A minibinder for an anti-sigma B factor antagonist

The target is an anti-sigma B factor antagonist from Actinacidiphila alni, and the binder is a helical protein of 68 residues.

Target sequence, possibly a single domain: MLEADADGEQVRLEPQSDSRAVVVLASGDLDYETASVLDAALARAAEVADAVVVDLSAVDFADSTILHILTRARTRAETGSRALFLAGPLNDTLERLFEVTGLGDAFRFSPDRESALAAVPRKWQ

Starting binder: SELEERFREKAKAAETREEAVQLLLEILEAIPDPHELRRFLKSLAEDPETSEYAGIVIDNFLPNFRPQ

Structure prediction before any mutation:
């Protein structure tokens, strides 16, 4: 009955066995409906991981709604003293979105998820 | 509200793109409801006292911000 399972393919949480990070993979066209699924996934990732890596490399299109959602994820990370990284490569549409709004400067970008994972601070426990 | 008054005063006072972007971030953080966010940002963009820098940053954000 629910459409949530199809949204799981556009947004996936991928725990990392040898890192204290969760990768949140977003893919396809992110519209209002997909944006709410992404927001929920980022909130869940922030609850279970020391670092959240948002992999945007498979996103084809997004509007400014993704920026609102990413800003909320940034706030959660700051509140919990956790890291947030945005992993590319970004397509031209996403690069332009971050550039024209100026909001790209608020985020930490990595060229790919592997680079973002390598940058995750290692913690004891 | 005092928070919205402070945002409006900051929007009048922004003298750089960096200040305007920081203001936008603070607004995005403070208003989680996308319909209220859109309404407030439109009110700032339409306010003639809003600085050029704040107006430009908001106008770049709004056209693609379409909550249902």
């Amino acid at each position: 009955m629910l459409e949530a399972d199809a949204d799981g393919e556009q947004v996936r949480l991928e725990p990392q066995s040898d890192s204290r990070a969760v990768v949140v993979l977003a893919s396809g066209d992110l519209d209002y409906e997909t944006a709410s699924v992404l927001d929920a996934a980022l909130a869940r990732a922030a609850e279970v991981a020391d670092a959240v890596v948002v992999d945007l490399s498979a996103v084809d299109f997004a509007d400014s709604t993704i920026l609102h959602i990413l800003t909320r994820a940034r706030t959660r990370a700051e509140t919990g003293s956790r890291a947030l990284f945005l992993a590319g490569p970004l397509n031209d549409t996403l690069e332009r979105l971050f550039e024209v709004t100026g909001l790209g400067d608020a985020f930490r970008f990595s060229p790919d998820r592997e680079s973002a994972l390598a940058a995750v601070p290692r913690k004891w426990q | 509200s005092e928070l919205e008054e402070r945002f409006r005063e900051k929007a009048k006072a922004a003298e750089t793109r960096e200040e305007a972007v920081q203001l936008l971030l603070e607004i995005l953080e403070a208003i989680p409801d996308p319909h209220e966010l859109r309404r407030f940002l439109k009110s700032l963009a339409e306010d003639p006292e809003t600085s050029e820098y704040a107006g430009i940053v908001i106008d770049n954000f709004l056209p693609n911000f379409r909550p249902q």

The site is mostly helical. It includes the target's stretches from Ser64 to Thr75 and Arg96 to Ala106, along with loops bearing Asp29, Asp31, Phe61 and Asp63. All structures and outcomes here are computed by a model, not measured. Each trial mutates the best design so far and is compared with it.

The first trial, V21L/L25A, alters the binder's second helix, where Val21 rests on the target's Gly102 and Leu25 on Thr71, Leu103 and Ala106. The variant is a far poorer predicted binder and is dropped. The model cannot place it reliably. Leucine may crowd the glycine, or alanine may leave a hollow.

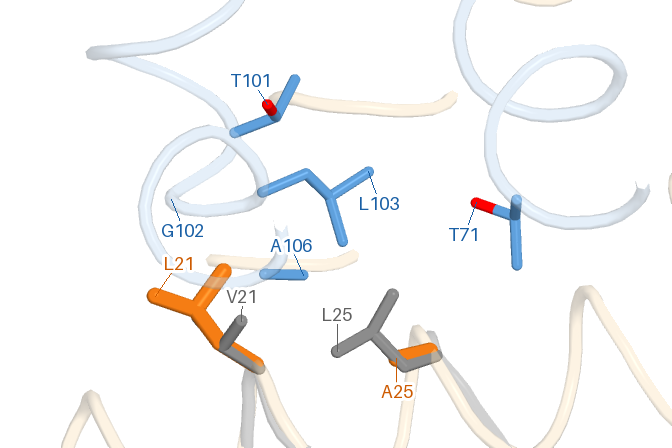
V21L/L25A overlaid on the earlier pose, with old side chains gray, new ones orange and target residues, including Gly102 and Leu103, blue. Dashes in these pictures mark polar contacts in a single prediction; some don't hold up in repeat predictions, and the text doesn't count them.

Q68L changes the binder's last residue, a glutamine that grazes the target's Tyr32. The calculation favors it, and it is kept. Leucine packs against the tyrosine, probably because a nonpolar side chain suits the aromatic ring.

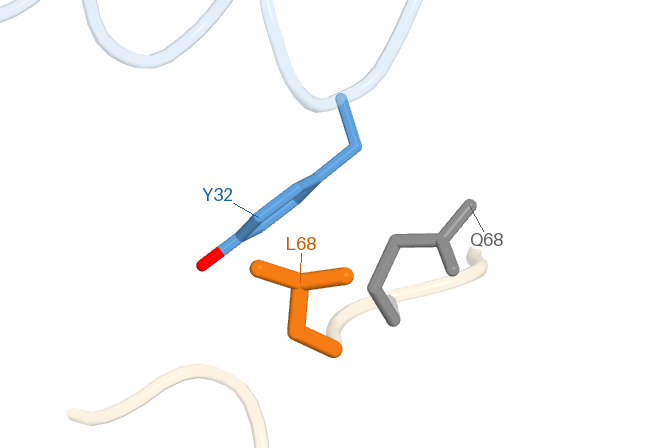
Q68L with the target's Tyr32.

V57I enlarges a valine in the binder's fourth helix that just reaches the target's Thr101. Predicted binding is essentially unchanged, so valine stays. Isoleucine only brushes Val100 and Thr101, while the binder's Phe61 trades contact with Leu103 for Thr101.

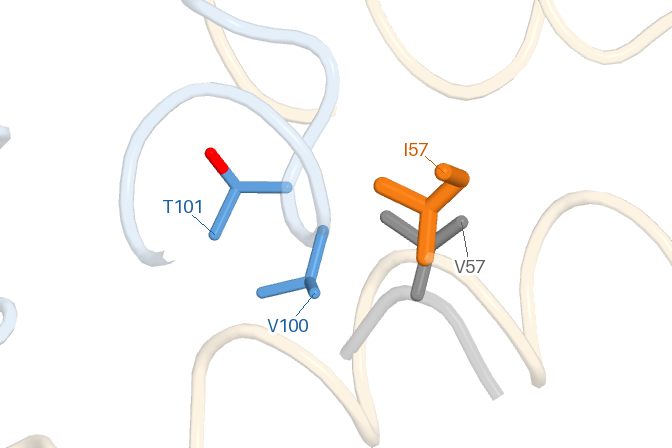
V57I with the target's Val100 and Thr101.

F61R/L68P replaces both Leu68, which lies on the target's Tyr32, and the binder's Phe61, which packs against Ser64, Leu67 and Leu103 and hydrogen-bonds to Ser64 through its backbone. The calculation strongly disfavors the pair. The binder adopts another pose, with neither new residue in lasting contact. Arginine's charge plausibly suits the leucine patch badly, though proline may contribute.

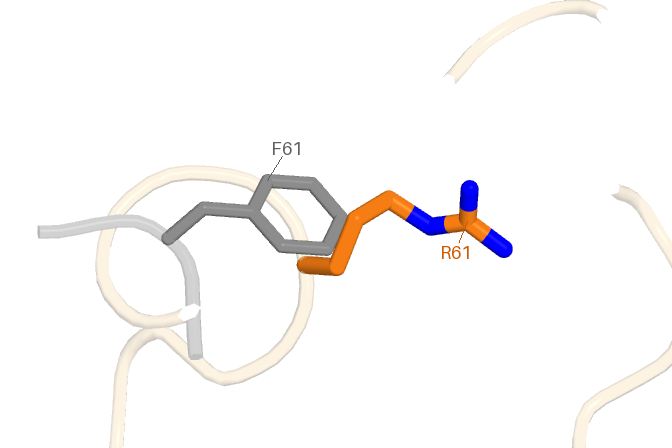
F61R, with the old binder overlaid on the new pose.

P32A alters a binder loop proline that lightly touches the target's His68 and Arg72. The variant is more likely to bind, by the model, and is carried forward. Alanine touches the same residues just as lightly, so contacts do not explain the gain.

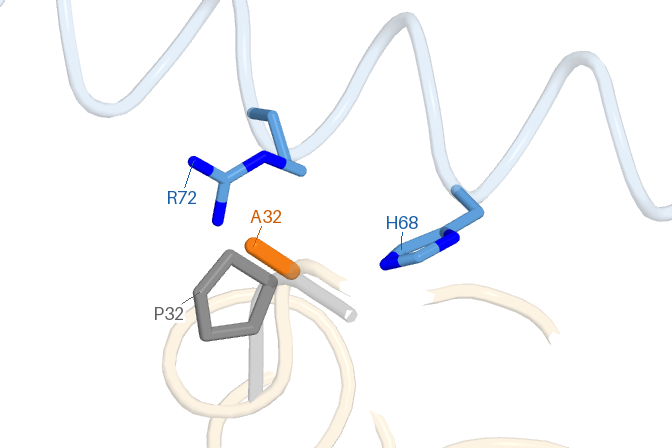
P32A with the target's His68 and Arg72.

A14V/V57I/L68Q combines mutations at Ala14, which has no stable target contact, Val57, beside the target's Thr101, and Leu68, against Tyr32. This is a better predicted binder, and all three are kept. Val14 stays clear of the target, Ile57 skims Val100 and Thr101, and Gln68 loosens the tyrosine contact. The binder's Val21 now reaches Leu103, and its Phe61 reaches Thr101. Subtle repacking may be responsible, but no single mutation can be credited. Leucine at 68, helpful earlier, appears dispensable.

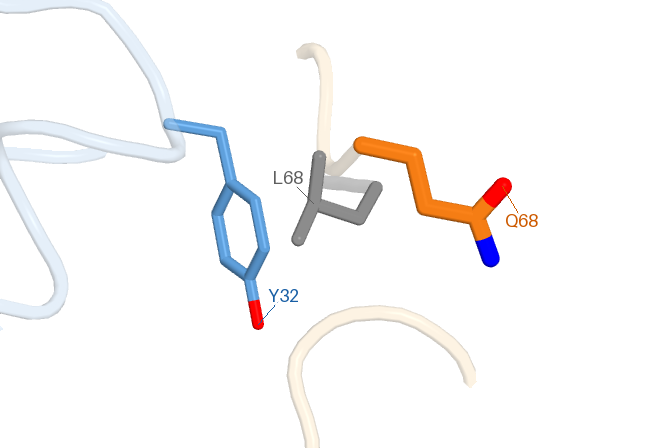
L68Q with the target's Tyr32.

L25I/P63A changes Leu25, which lies against the target's Thr71, Leu103 and Ala106, and Pro63, which makes no consistent contact. The calculation favors the pair, and both are retained. Ala63 remains out of contact, and Ile25 packs only on Leu103. The binder's Leu28 takes over from Val21 on Leu103, and the backbones of Leu28 and Glu29 gain hydrogen bonds to Arg72. Glu29 also leaves Thr71 and the like charge of the target's Glu78. The helix may sit more comfortably, though either mutation could be the cause.

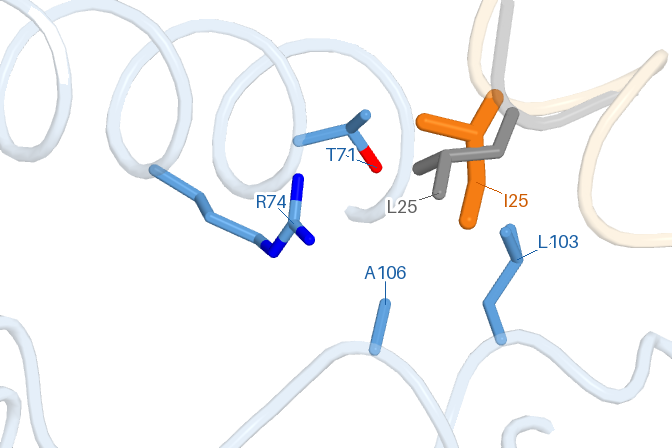
L25I with the target's Thr71, Arg74, Leu103 and Ala106.

N60F/R66M replaces two polar binder residues. Asn60 packs on the target's Val100 and hydrogen-bonds to its backbone. Arg66 forms salt bridges with Asp29 and Asp31, lies against the target's Asp31, Phe61 and Asp63, and makes a backbone hydrogen bond to Asp63. The variant is much less likely to bind, by the model, and no dependable pose emerges. Nonpolar side chains cannot supply Asn60's hydrogen bond or the salt bridges, and either loss could matter.

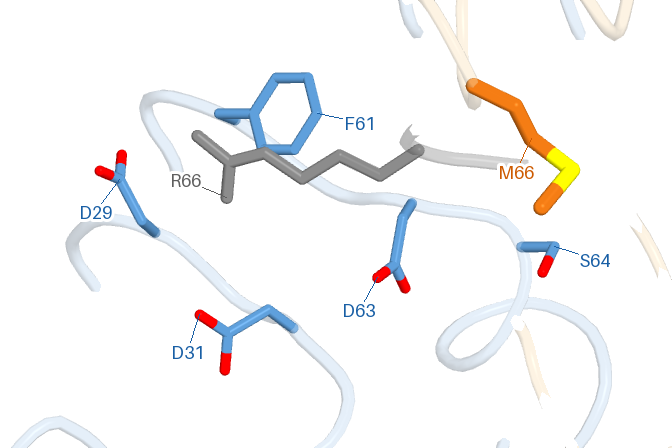
R66M with the target's Asp29, Asp31, Phe61 and Asp63.

I25L restores leucine where isoleucine packs on the target's Leu103. It gives a poorer predicted binder, so isoleucine stays. Leucine regains Thr71 and Ala106, and the binder's Phe61 touches Thr101. However, Leu28 loses its hydrogen bond to Arg72, Arg66 loses its salt bridge to Asp29, and Glu29 slips off Thr75 and nears Glu78 again. Isoleucine is thus preferred in its own right, probably because its shape lets other residues settle better.

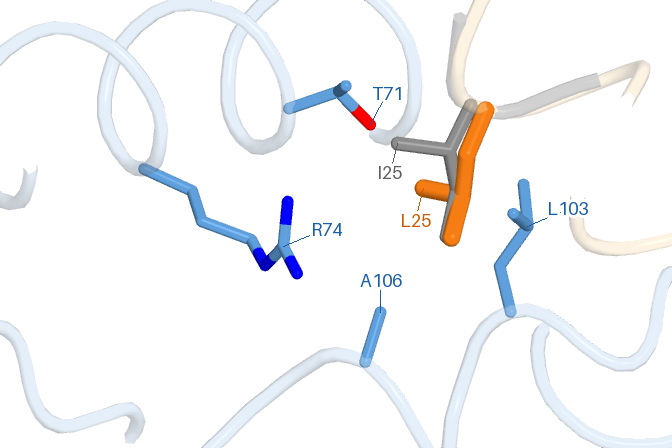
I25L with the target's Thr71, Arg74, Leu103 and Ala106.

R17N/E29L alters two charged residues of the second helix. Arg17 hydrogen-bonds to the backbone of the target's Glu99. Glu29 forms a salt bridge with Arg74, packs on and hydrogen-bonds to Thr75, and bonds to Arg72 through its backbone. The calculation disfavors the pair. Asn17 no longer holds the target, while Leu29 keeps the backbone bond and packs on Thr71, Arg72 and Thr75. The added packing seemingly cannot offset the polar bonds lost at the two positions.

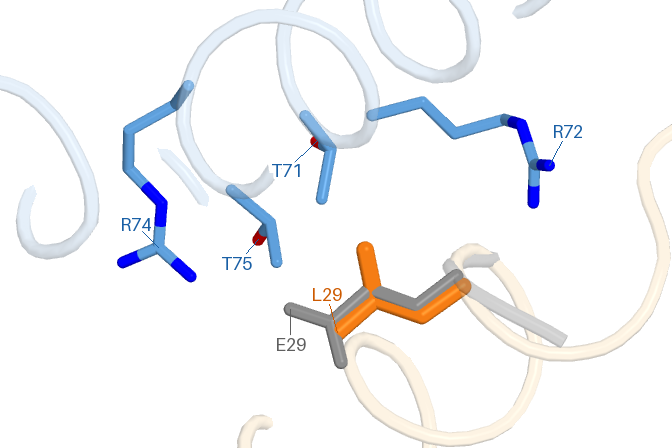
E29L with the target's Thr71, Arg72, Arg74 and Thr75.

F61Y adds a hydroxyl to the binder's ring that lies on the target's Ser64, Leu67 and Leu103. The variant is about as likely to bind, by the model, and phenylalanine stays. Tyrosine preserves the contacts and adds a hydrogen bond to the Ser64 backbone. That bond may only repay the cost of taking the hydroxyl out of water.

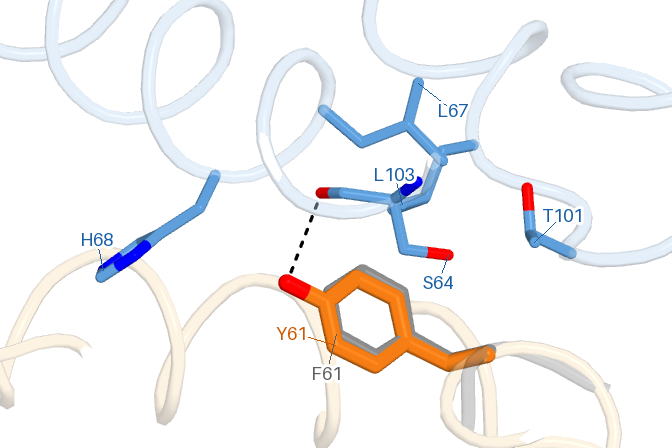
F61Y with the target's Ser64, Leu67, His68 and Leu103.

D59G removes a side chain in the fourth helix that has no lasting target contact. The result is a better predicted binder and becomes the best design so far. Glycine makes no contact either, leaving the improvement unexplained by the interface.

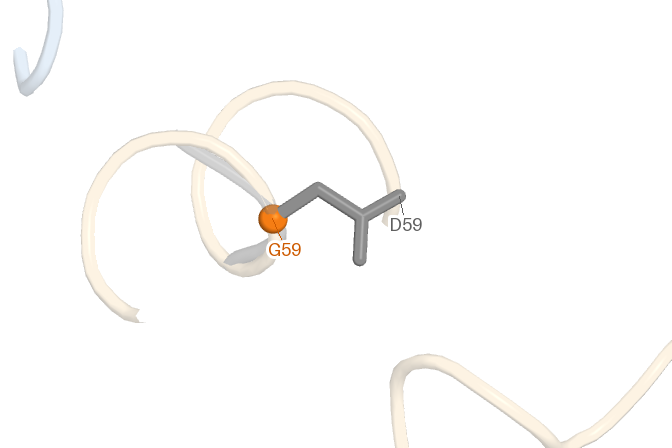
D59G, with no target residue near enough to draw.

L28S/R66N shortens two side chains. Leu28 packs on the target's His68, Thr71 and Leu103, and Arg66 spans the loops carrying Asp29, Asp31, Phe61 and Asp63. The variant is less likely to bind, by the model, and is discarded. Both positions keep their backbone hydrogen bonds, but Ser28 packs only on Thr71, and Asn66 retains Phe61 and Asp63 without the salt bridges. Lost nonpolar packing, lost charge pairing or both probably account for the decline.

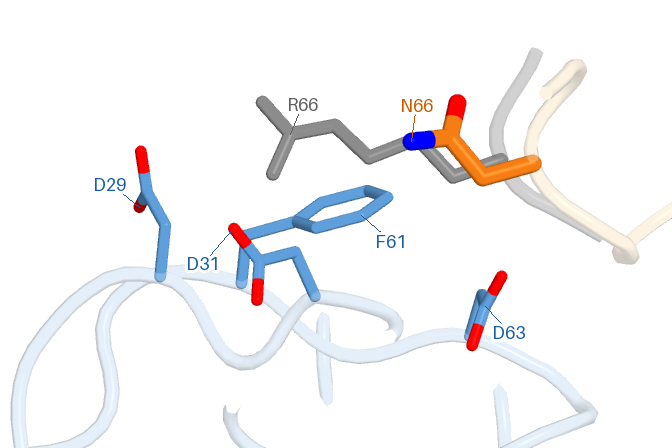
R66N with the target's Asp29, Asp31, Phe61 and Asp63.

L24R replaces a binder leucine that rests on the target's Leu103. The calculation disfavors it heavily and finds no trustworthy pose. This mutation acts alone, and the likely problem is a long, charged side chain forced into a nonpolar contact.

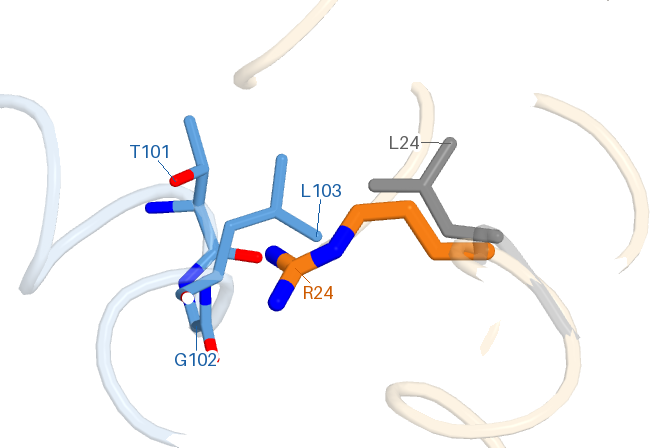
L24R overlaid on the earlier pose, with the target's Thr101, Gly102 and Leu103.

F61D/F65T exchanges two binder rings, Phe61 on the target's Ser64, Leu67 and Leu103, and Phe65 on Ser64 and Thr65. The variant is a much poorer predicted binder. Asp61 keeps the backbone bond to Ser64 and hydrogen-bonds to and packs on His68, but abandons both leucines. Thr65 of the binder only skims the surface. Glu29 also loses its bond to Arg72, and Arg66 its packing on Asp29. Small polar residues probably cannot cover what the rings did, though their separate effects are unknown.

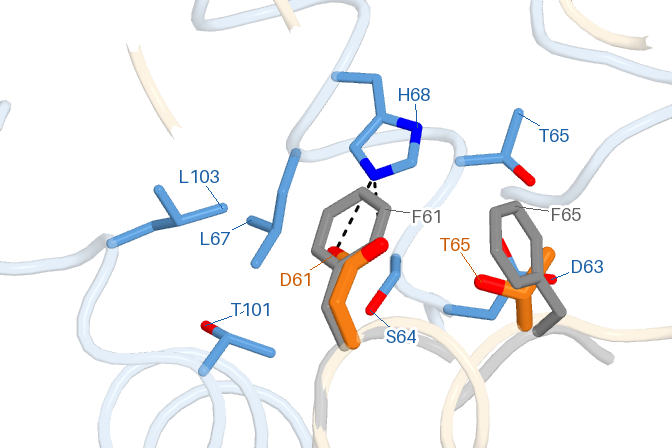
F61D/F65T with the target's Ser64, Thr65, Leu67, His68 and Leu103.

E4K reverses a charge in the binder's first helix, at a position without regular target contact. The calculation is about neutral, and glutamate stays. Lysine is likewise out of contact, which probably explains the indifference.

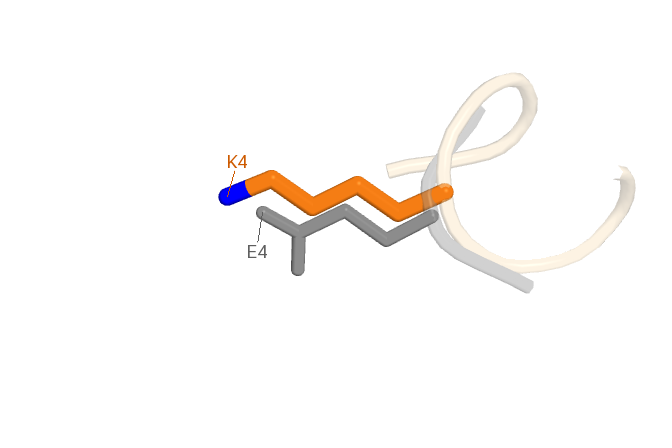
E4K, with no target residue near enough to draw.

The best design overall carries A14V/L25I/P32A/V57I/D59G/P63A. It is a far better predicted binder than the start, and its interface is modelled with confidence.

Final binder: SELEERFREKAKAVETREEAVQLLIEILEAIADPHELRRFLKSLAEDPETSEYAGIIIGNFLANFRPQ

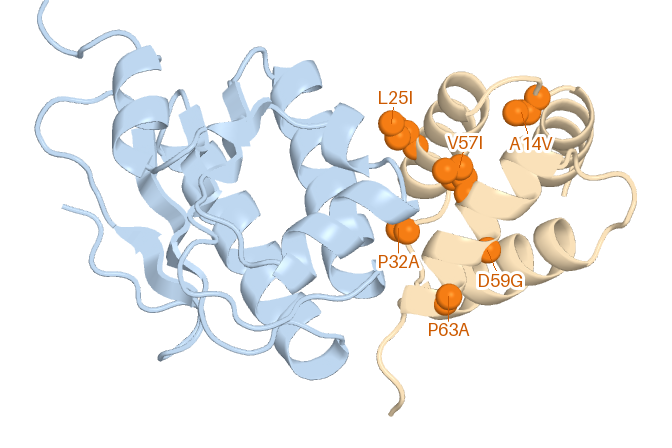
The final complex, with the target pale blue, the binder pale orange and side chains that differ from the start as orange spheres.

The predictions favor a nonpolar center around the target's Leu103 and Leu67, supplied by the binder's Leu24, Ile25, Leu28 and an aromatic ring at 61, either phenylalanine or tyrosine. Isoleucine is preferred to leucine at 25, despite touching less. The favored design also keeps Val21 against Gly102 and Phe65 against Ser64 and Thr65. Around this center it places polar partners: Arg17 and Asn60 for the backbone of the target's Glu99 and Val100, Glu29 for Arg74 and Thr75, and Arg66 for Asp29 and Asp31. Support for these comes from paired mutations, so their individual worth is uncertain. The predictions argue against putting charge into the nonpolar center, shrinking its side chains, or trading the surrounding hydrogen bonds and salt bridges for nonpolar bulk.